# A helical minibinder against an IrrE N-terminal-like domain protein

The starting design was a 90-residue minibinder that laid its second and third helices against an IrrE N-terminal-like domain-containing protein from Candidatus Saccharibacteria. All structures and binding effects described here were computed, and none was measured.

Target: MTSLIDRLRHDYPQFVFCPGQTAHWAPDGRTIYYDRDDLTTLHELGHALLGHDTYRQDAELLQIERQAWLKAQQIAPHYGLSISDEVIEQALDSYRDWLHARSICPKCGQTGWQSRVDLTYTCPNCGSHWTANSAKRTTLRRYLVNRSKDQ

Starting binder: MDEDIIKLKNVLKRIKEKLEAGNNDFIKDFAELEDTAIKIAKKHGFPEVVENLVFQVLRLRYHLRQENVAEAQVFMQRIKNILDKYEDDE

Structure prediction before any mutation:
Amino acid sequence: MTSLIDRLRHDYPQFVFCPGQTAHWAPDGRTIYYDRDDLTTLHELGHALLGHDTYRQDAELLQIERQAWLKAQQIAPHYGLSISDEVIEQALDSYRDWLHARSICPKCGQTGWQSRVDLTYTCPNCGSHWTANSAKRTTLRRYLVNRSKDQ
Amino acid sequence: MDEDIIKLKNVLKRIKEKLEAGNNDFIKDFAELEDTAIKIAKKHGFPEVVENLVFQVLRLRYHLRQENVAEAQVFMQRIKNILDKYEDDE
């Protein structure tokens, strides 16, 4: 039985397929890093086929990840695989939790929103500004921001 | 009326009806809420009012998952108020 990766290399010769510790799409080298999980591999192919590169605001990441899963869901039957809506929503829950946690004001606990200009979060209740680390693999930290220190 | 605003309002109505019926299956409803909220935000280049919409939808999801019905209804009303303001600006 031909492996999924061998079939993908045949079907998508425009991409490079490399094994990795974690599955991810690297657009600079048009490289799909795959792991042992076939569904995760198809997810990264979804990013590749959609030409995903960068984003600015945190909310865009959620849509980018959903689009990649929906593309993978469309492709999966060709390879004898299926991706249920429940699998997609479970996979997206970590991004939703990540976005939710980043938006909580560290000072008063109310919901802030992210500026599209400088990407800082602002609390409309108390006026605090903060940034957050990426936190997908580490503890979330929020860093209060001074508007100007050199003034 | 913007088609995406109508769609988002209809999803909120379905969530309310499901809550009243004791139906807690919101997976597809929330996915539709998120997708539609982000479409509205993208159409207008993520203006501050519309960016707030996306975060309120995420707060609604949080409370729906926790089965915090009273809090979920607060966020559903906030989302509706945002949509009503956007509709008036059209």

On binder helix 2, A31 touched target R66, I38 touched target Q63, and E34 rested on target L62 while forming salt bridges with R66 and R96. Helix 3 ran from target W113, met by binder E48, N52 and F55, to target D93 and R96. Each round modified the best design so far, the working design, and only improvements were carried forward.

## Along the two contact helices

Round 1 combined N52I+Q56N+R61A on helix 3. N52 had touched target W113, Q56 had no steady partner, and R61 had paired with target D93 while lying near the like-charged R96. Predicted binding went up sharply, and this became the working design.

The pose shifted: I52 stayed on target W113, N56 and A61 made no steady contact, and binder F30, Y62 and R65 gained contacts with target E89, R96 and E86, respectively. A greasier partner for the tryptophan and less repulsion from target R96 may both have helped, but neither was isolated.

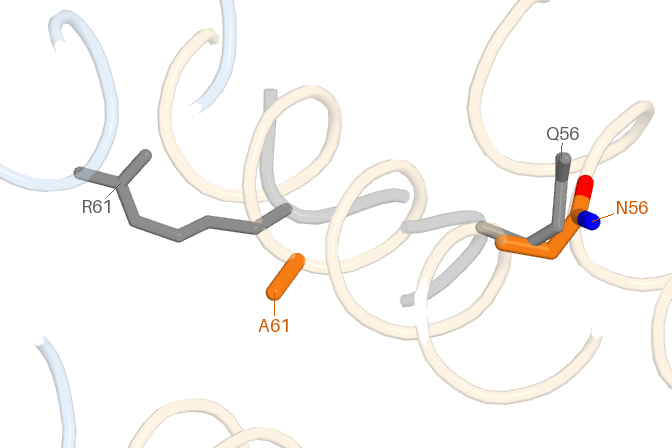
R61A and Q56N, with the old binder laid onto the new pose, old side chains gray and new ones orange; target residues, blue in close-ups, are too distant to appear here. Only one of the repeated predictions is pictured each time, with dashes for its possible hydrogen bonds; a bond that most other predictions lack is treated as absent in the text.

Round 2 tried E34D+G45E+E48Q. E34 had bridged target R66 and R96, loop residue G45 had no steady contact, and E48 lay on target W113. This binder underperformed the working design in the prediction. Q48 kept its contact and E45 found none, while D34 held only target R66. Aspartate may have been too short to span both arginines, though the other substitutions could have contributed.

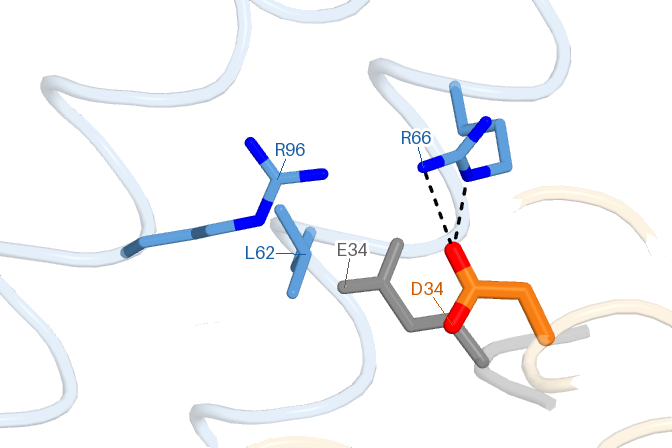
E34D with target L62, R66 and R96.

Round 3 made A31F+E34Q+E48D, replacing the alanine against target R66, the bridging glutamate and the glutamate on target W113. Introducing these lowered computed binding. F31 reached target R66, L70, D85 and I88, and D48 stayed on the tryptophan, but neutral Q34 only grazed its neighbours. The added packing apparently could not offset the other changes.

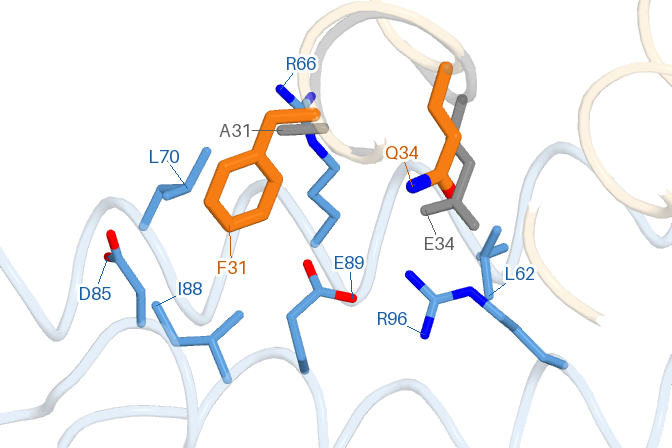
A31F and E34Q with target L62, R66, L70, D85, I88, E89 and R96.

Round 4 was I38H+E51T+R65E. I38 had nestled against target A59, L62 and Q63. On helix 3, E51 had paired with target R116, and R65 with target E86 and D93. Predicted binding was far down, with no reliable placement of the binder. An acid facing acids was a plausible culprit, but all three substitutions altered contact residues.

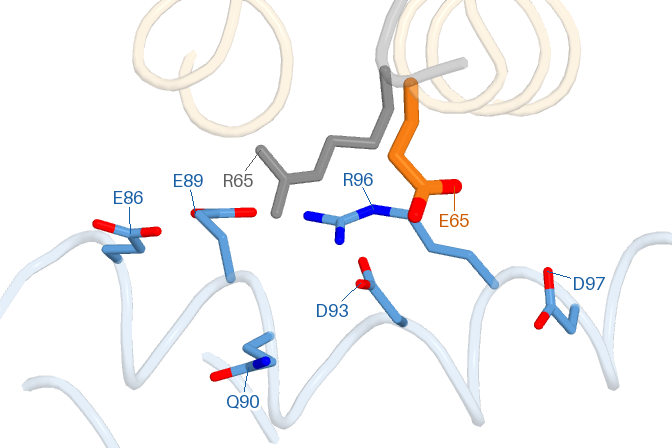
R65E with target E86, E89, Q90, D93, R96 and D97.

Round 5 took E48D alone, shortening the side chain on target W113. Modelled binding went down. D48 still touched the tryptophan, and although binder I38 and K42 lost contacts elsewhere, nothing clearly explained the drop. This substitution could therefore have contributed to the loss in round 3.

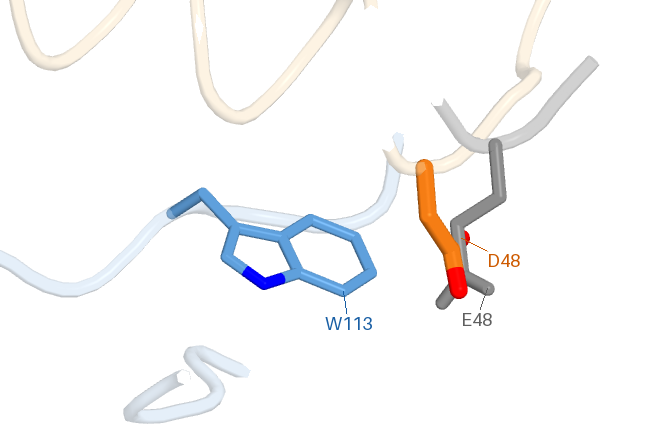
E48D with target W113.

Round 6 made F30E on helix 2, where the ring had leaned on target E89. The resulting binder roughly matched the working design in predicted binding and was not kept. E30 had no steady partner, suggesting that the ring's contact had been worth little.

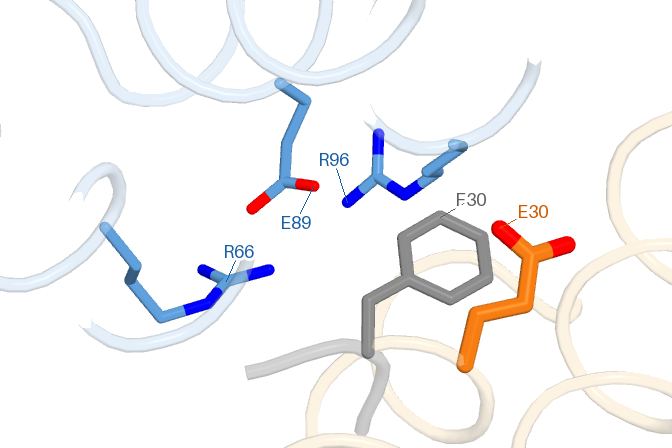
F30E with target R66, E89 and R96.

Round 7 combined A31D+E34D+E51F. A31 and E34 had shared target R66, E34 also reached target R96, and E51 lay against target W113 and R116. Introducing the three lowered predicted binding severely, and the binder could not be placed with confidence. Disturbing salt bridges on both helices at once may have been responsible.

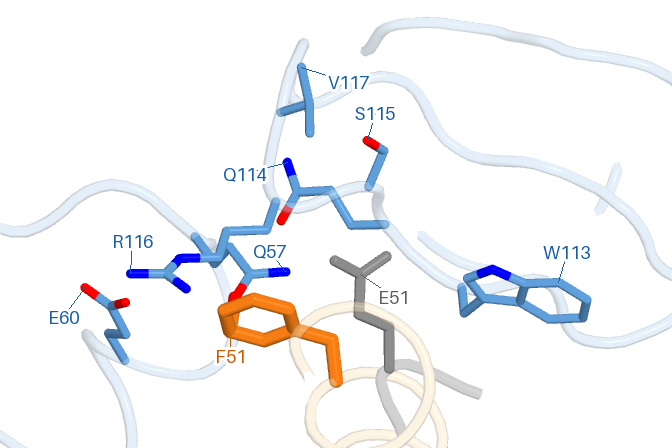
E51F with target Q57, E60, W113, Q114, S115, R116 and V117.

Round 8 made E51D, shortening that same partner of target R116. The computed call was essentially flat, so E51 stayed. D51 preserved the salt bridge and added hydrogen bonds to target Q57 and the R116 backbone. Either acid seemed to serve, and the extra contacts brought no clear benefit.

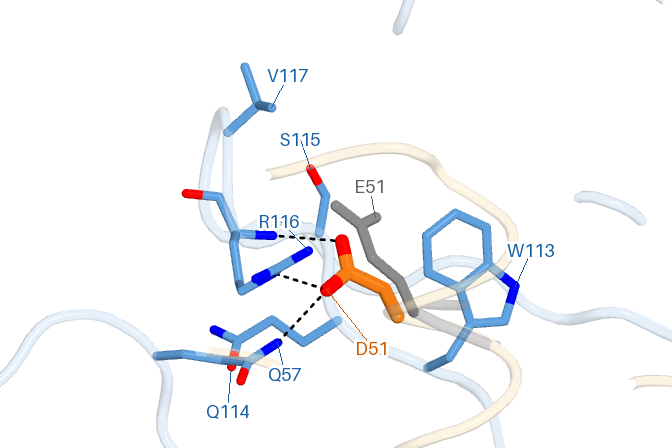
E51D with target Q57, W113, Q114, S115, R116 and V117.

## The target's acidic patch and arginine pair

Round 9 tried R65H, replacing the arginine that paired with target E86 and D93 and lay against E89. Predicted binding went down. H65 hydrogen-bonded to target D93 but formed neither salt bridge, probably because histidine is shorter and mostly uncharged.

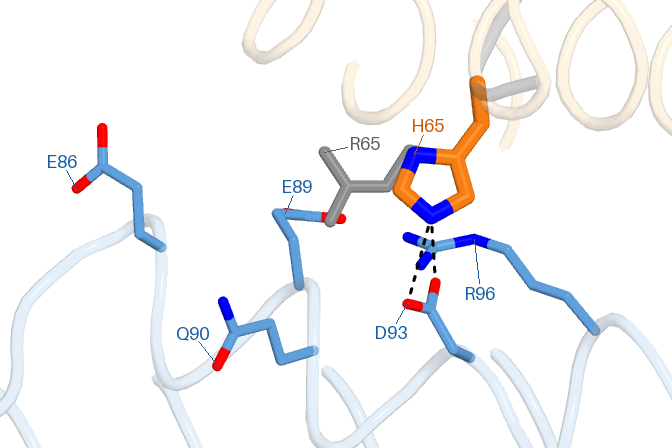
R65H with target E86, E89, Q90, D93 and R96.

Round 10 made F30M, again removing the ring beside target E89. This binder was modelled about level with the working design, which kept F30. M30 touched target E89 and R96. With phenylalanine, glutamate and methionine faring alike, the position looked permissive.

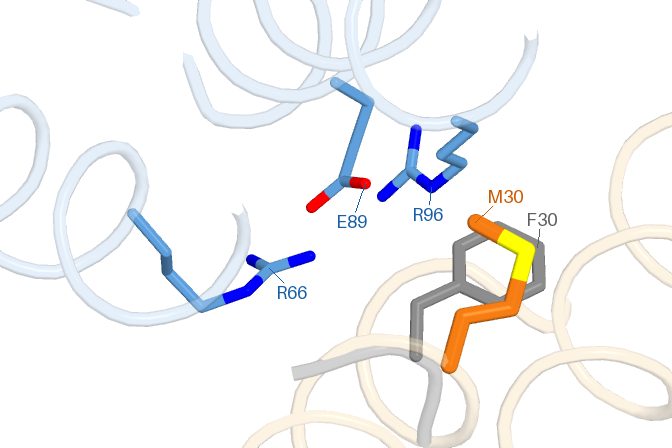
F30M with target R66, E89 and R96.

Round 11, R65D, reversed the charge that had paired with target E86 and D93. The substitution lowered computed binding. D65 lost both salt bridges and sat near target D93, presumably trading attraction for repulsion.

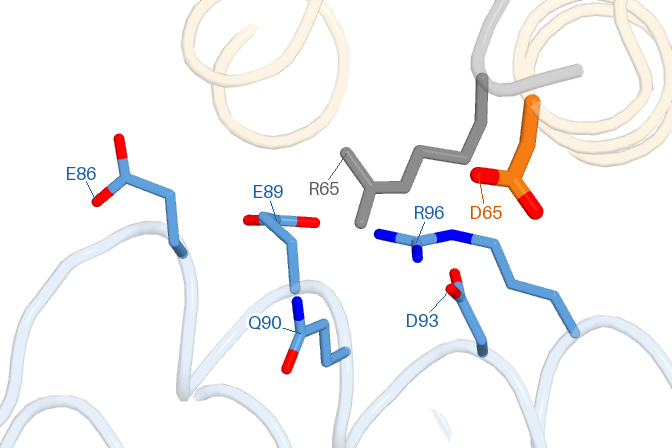
R65D with target E86, E89, Q90, D93 and R96.

Round 12 made E34L, where the glutamate had rested on target L62 and bridged R66 and R96. Here predicted binding was steeply down. L34 touched only target Q63, although binder D35 picked up a salt bridge to target R66. That neighbouring acid was apparently no substitute for one engaging both arginines.

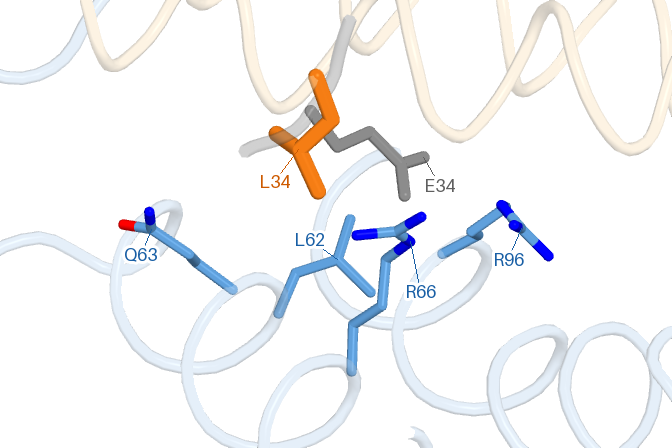
E34L with target L62, Q63, R66 and R96.

Round 13 put a ring in place of the same bridging glutamate with E34F. Modelled binding fell a long way, leaving no trustworthy complex to inspect. Together with the leucine result, this suggested that hydrophobic bulk could not replace a carboxylate between two positive charges.

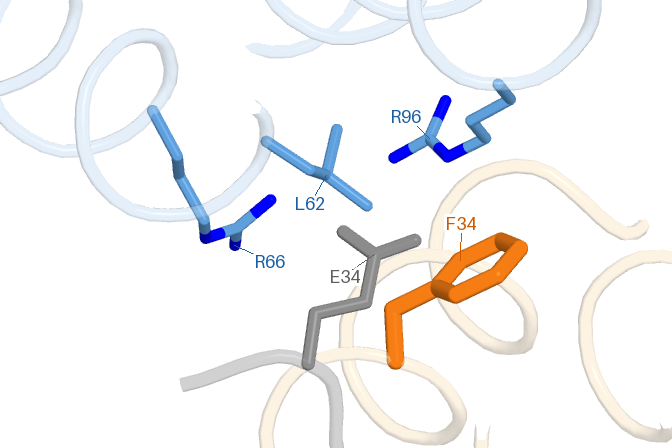
E34F with target L62, R66 and R96.

Round 14 tried R65L at the arginine paired with target E86 and D93. This binder fell far short of the working design in the prediction. L65 touched only target R96, and binder F30 lost target E89. Since leucine fared worse even than aspartate, charge alone was an incomplete explanation; this polar surface may also have disfavored a greasy side chain.

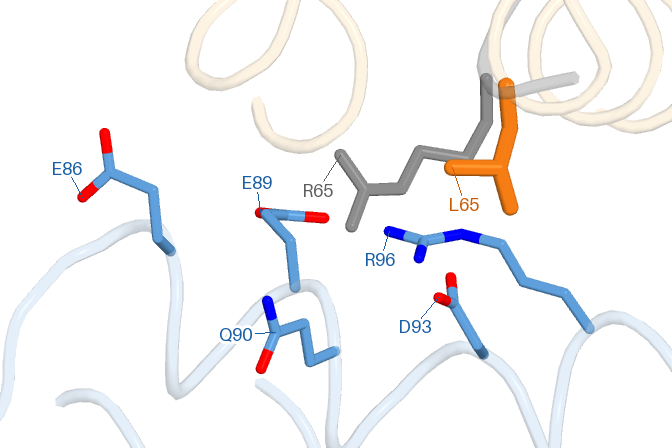
R65L with target E86, E89, Q90, D93 and R96.

## The middle of binder helix 3

Round 15 made L58F, where the leucine had only brushed target A59, L62 and L99. Introducing the ring raised predicted binding, and F58 joined the working design. It settled against all three residues, while binder loop residue F46 gained contacts with target Q57, E60 and R116. The larger side chain probably filled a hydrophobic space that leucine had left partly empty.

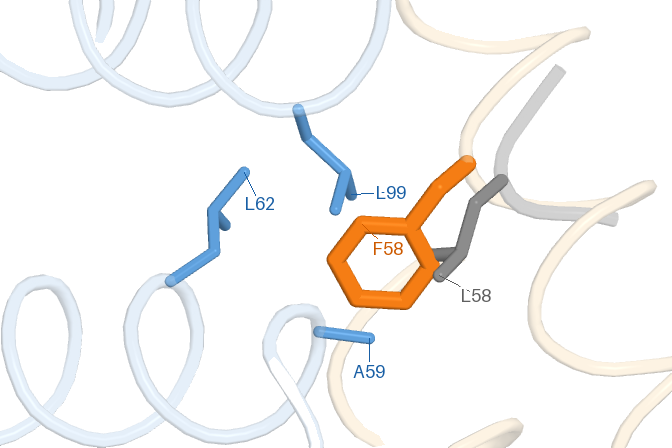
L58F with target A59, L62 and L99.

Round 16 made Y62K, replacing a tyrosine lying on target R96, D97 and H100. Computed binding was up, and K62 was carried forward. The lysine lay along target D93, R96 and D97 and formed a salt bridge with D97, the likely source of the gain. Farther away, binder E51 acquired hydrogen bonds to target Q57 and the Q114 backbone.

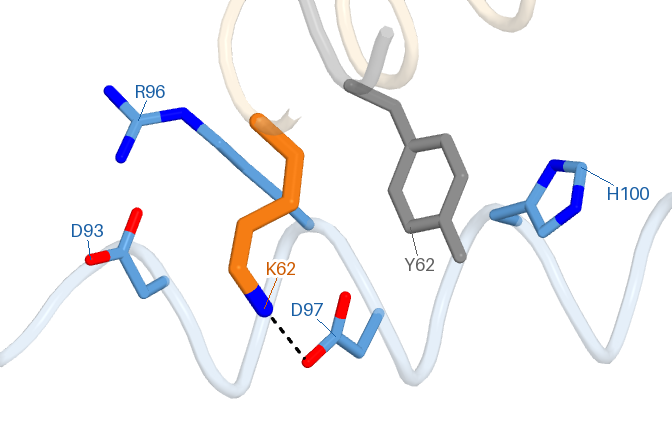
Y62K with target D93, R96, D97 and H100.

Round 17 tried K62R, exchanging the lysine paired with target D97. Predicted binding stayed about where it was, and K62 remained. R62 formed salt bridges with both target D93 and D97, which suggested that having a positive charge mattered more than adding a second pairing.

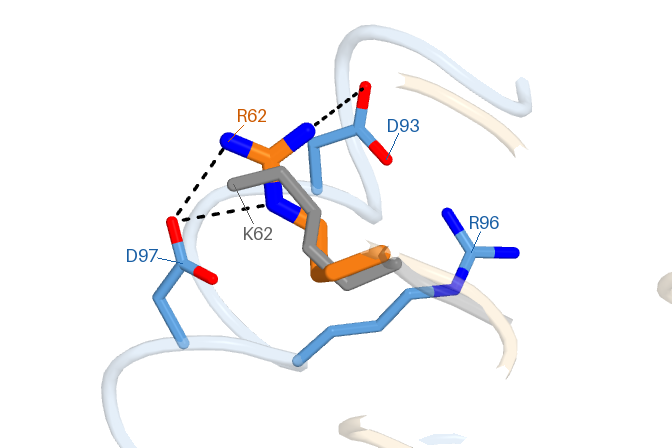
K62R with target D93, R96 and D97.

## The interface as a whole

The best design came from round 16 and carried N52I+Q56N+L58F+R61A+Y62K. It was predicted to bind far better than the start, with a confidently modelled interface.

Final binder: MDEDIIKLKNVLKRIKEKLEAGNNDFIKDFAELEDTAIKIAKKHGFPEVVEILVFNVFRLAKHLRQENVAEAQVFMQRIKNILDKYEDDE

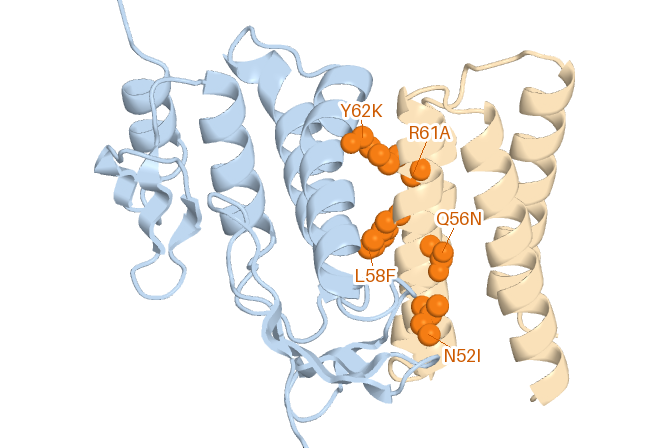
The final complex, with the target pale blue, the binder pale orange and side chains that differ from the start as orange spheres.

Against this target, the predictions favored hydrophobic packing flanked by complementary charges. Binder position 58 did better with phenylalanine than leucine against target A59, L62 and L99. Nearby, binder F55 contacted target D58, A59, S103, T111 and Y121 but was never varied. Binder I52 covered target T111, W113 and P124, though it shared credit for the large gain with N56 and A61.

Among the binder's charges, the predictions favored glutamate at 34 between target R66 and R96, arginine at 65 facing target E86 and D93, and lysine or arginine at 62 beside target D97. Glutamate was preferred to aspartate at binder position 48, either acid served at 51, and 30 tolerated varied chemistry. The substitutions to avoid, by these predictions, were those that removed the acid at 34 or the arginine at 65, above all in exchange for a hydrophobic side chain.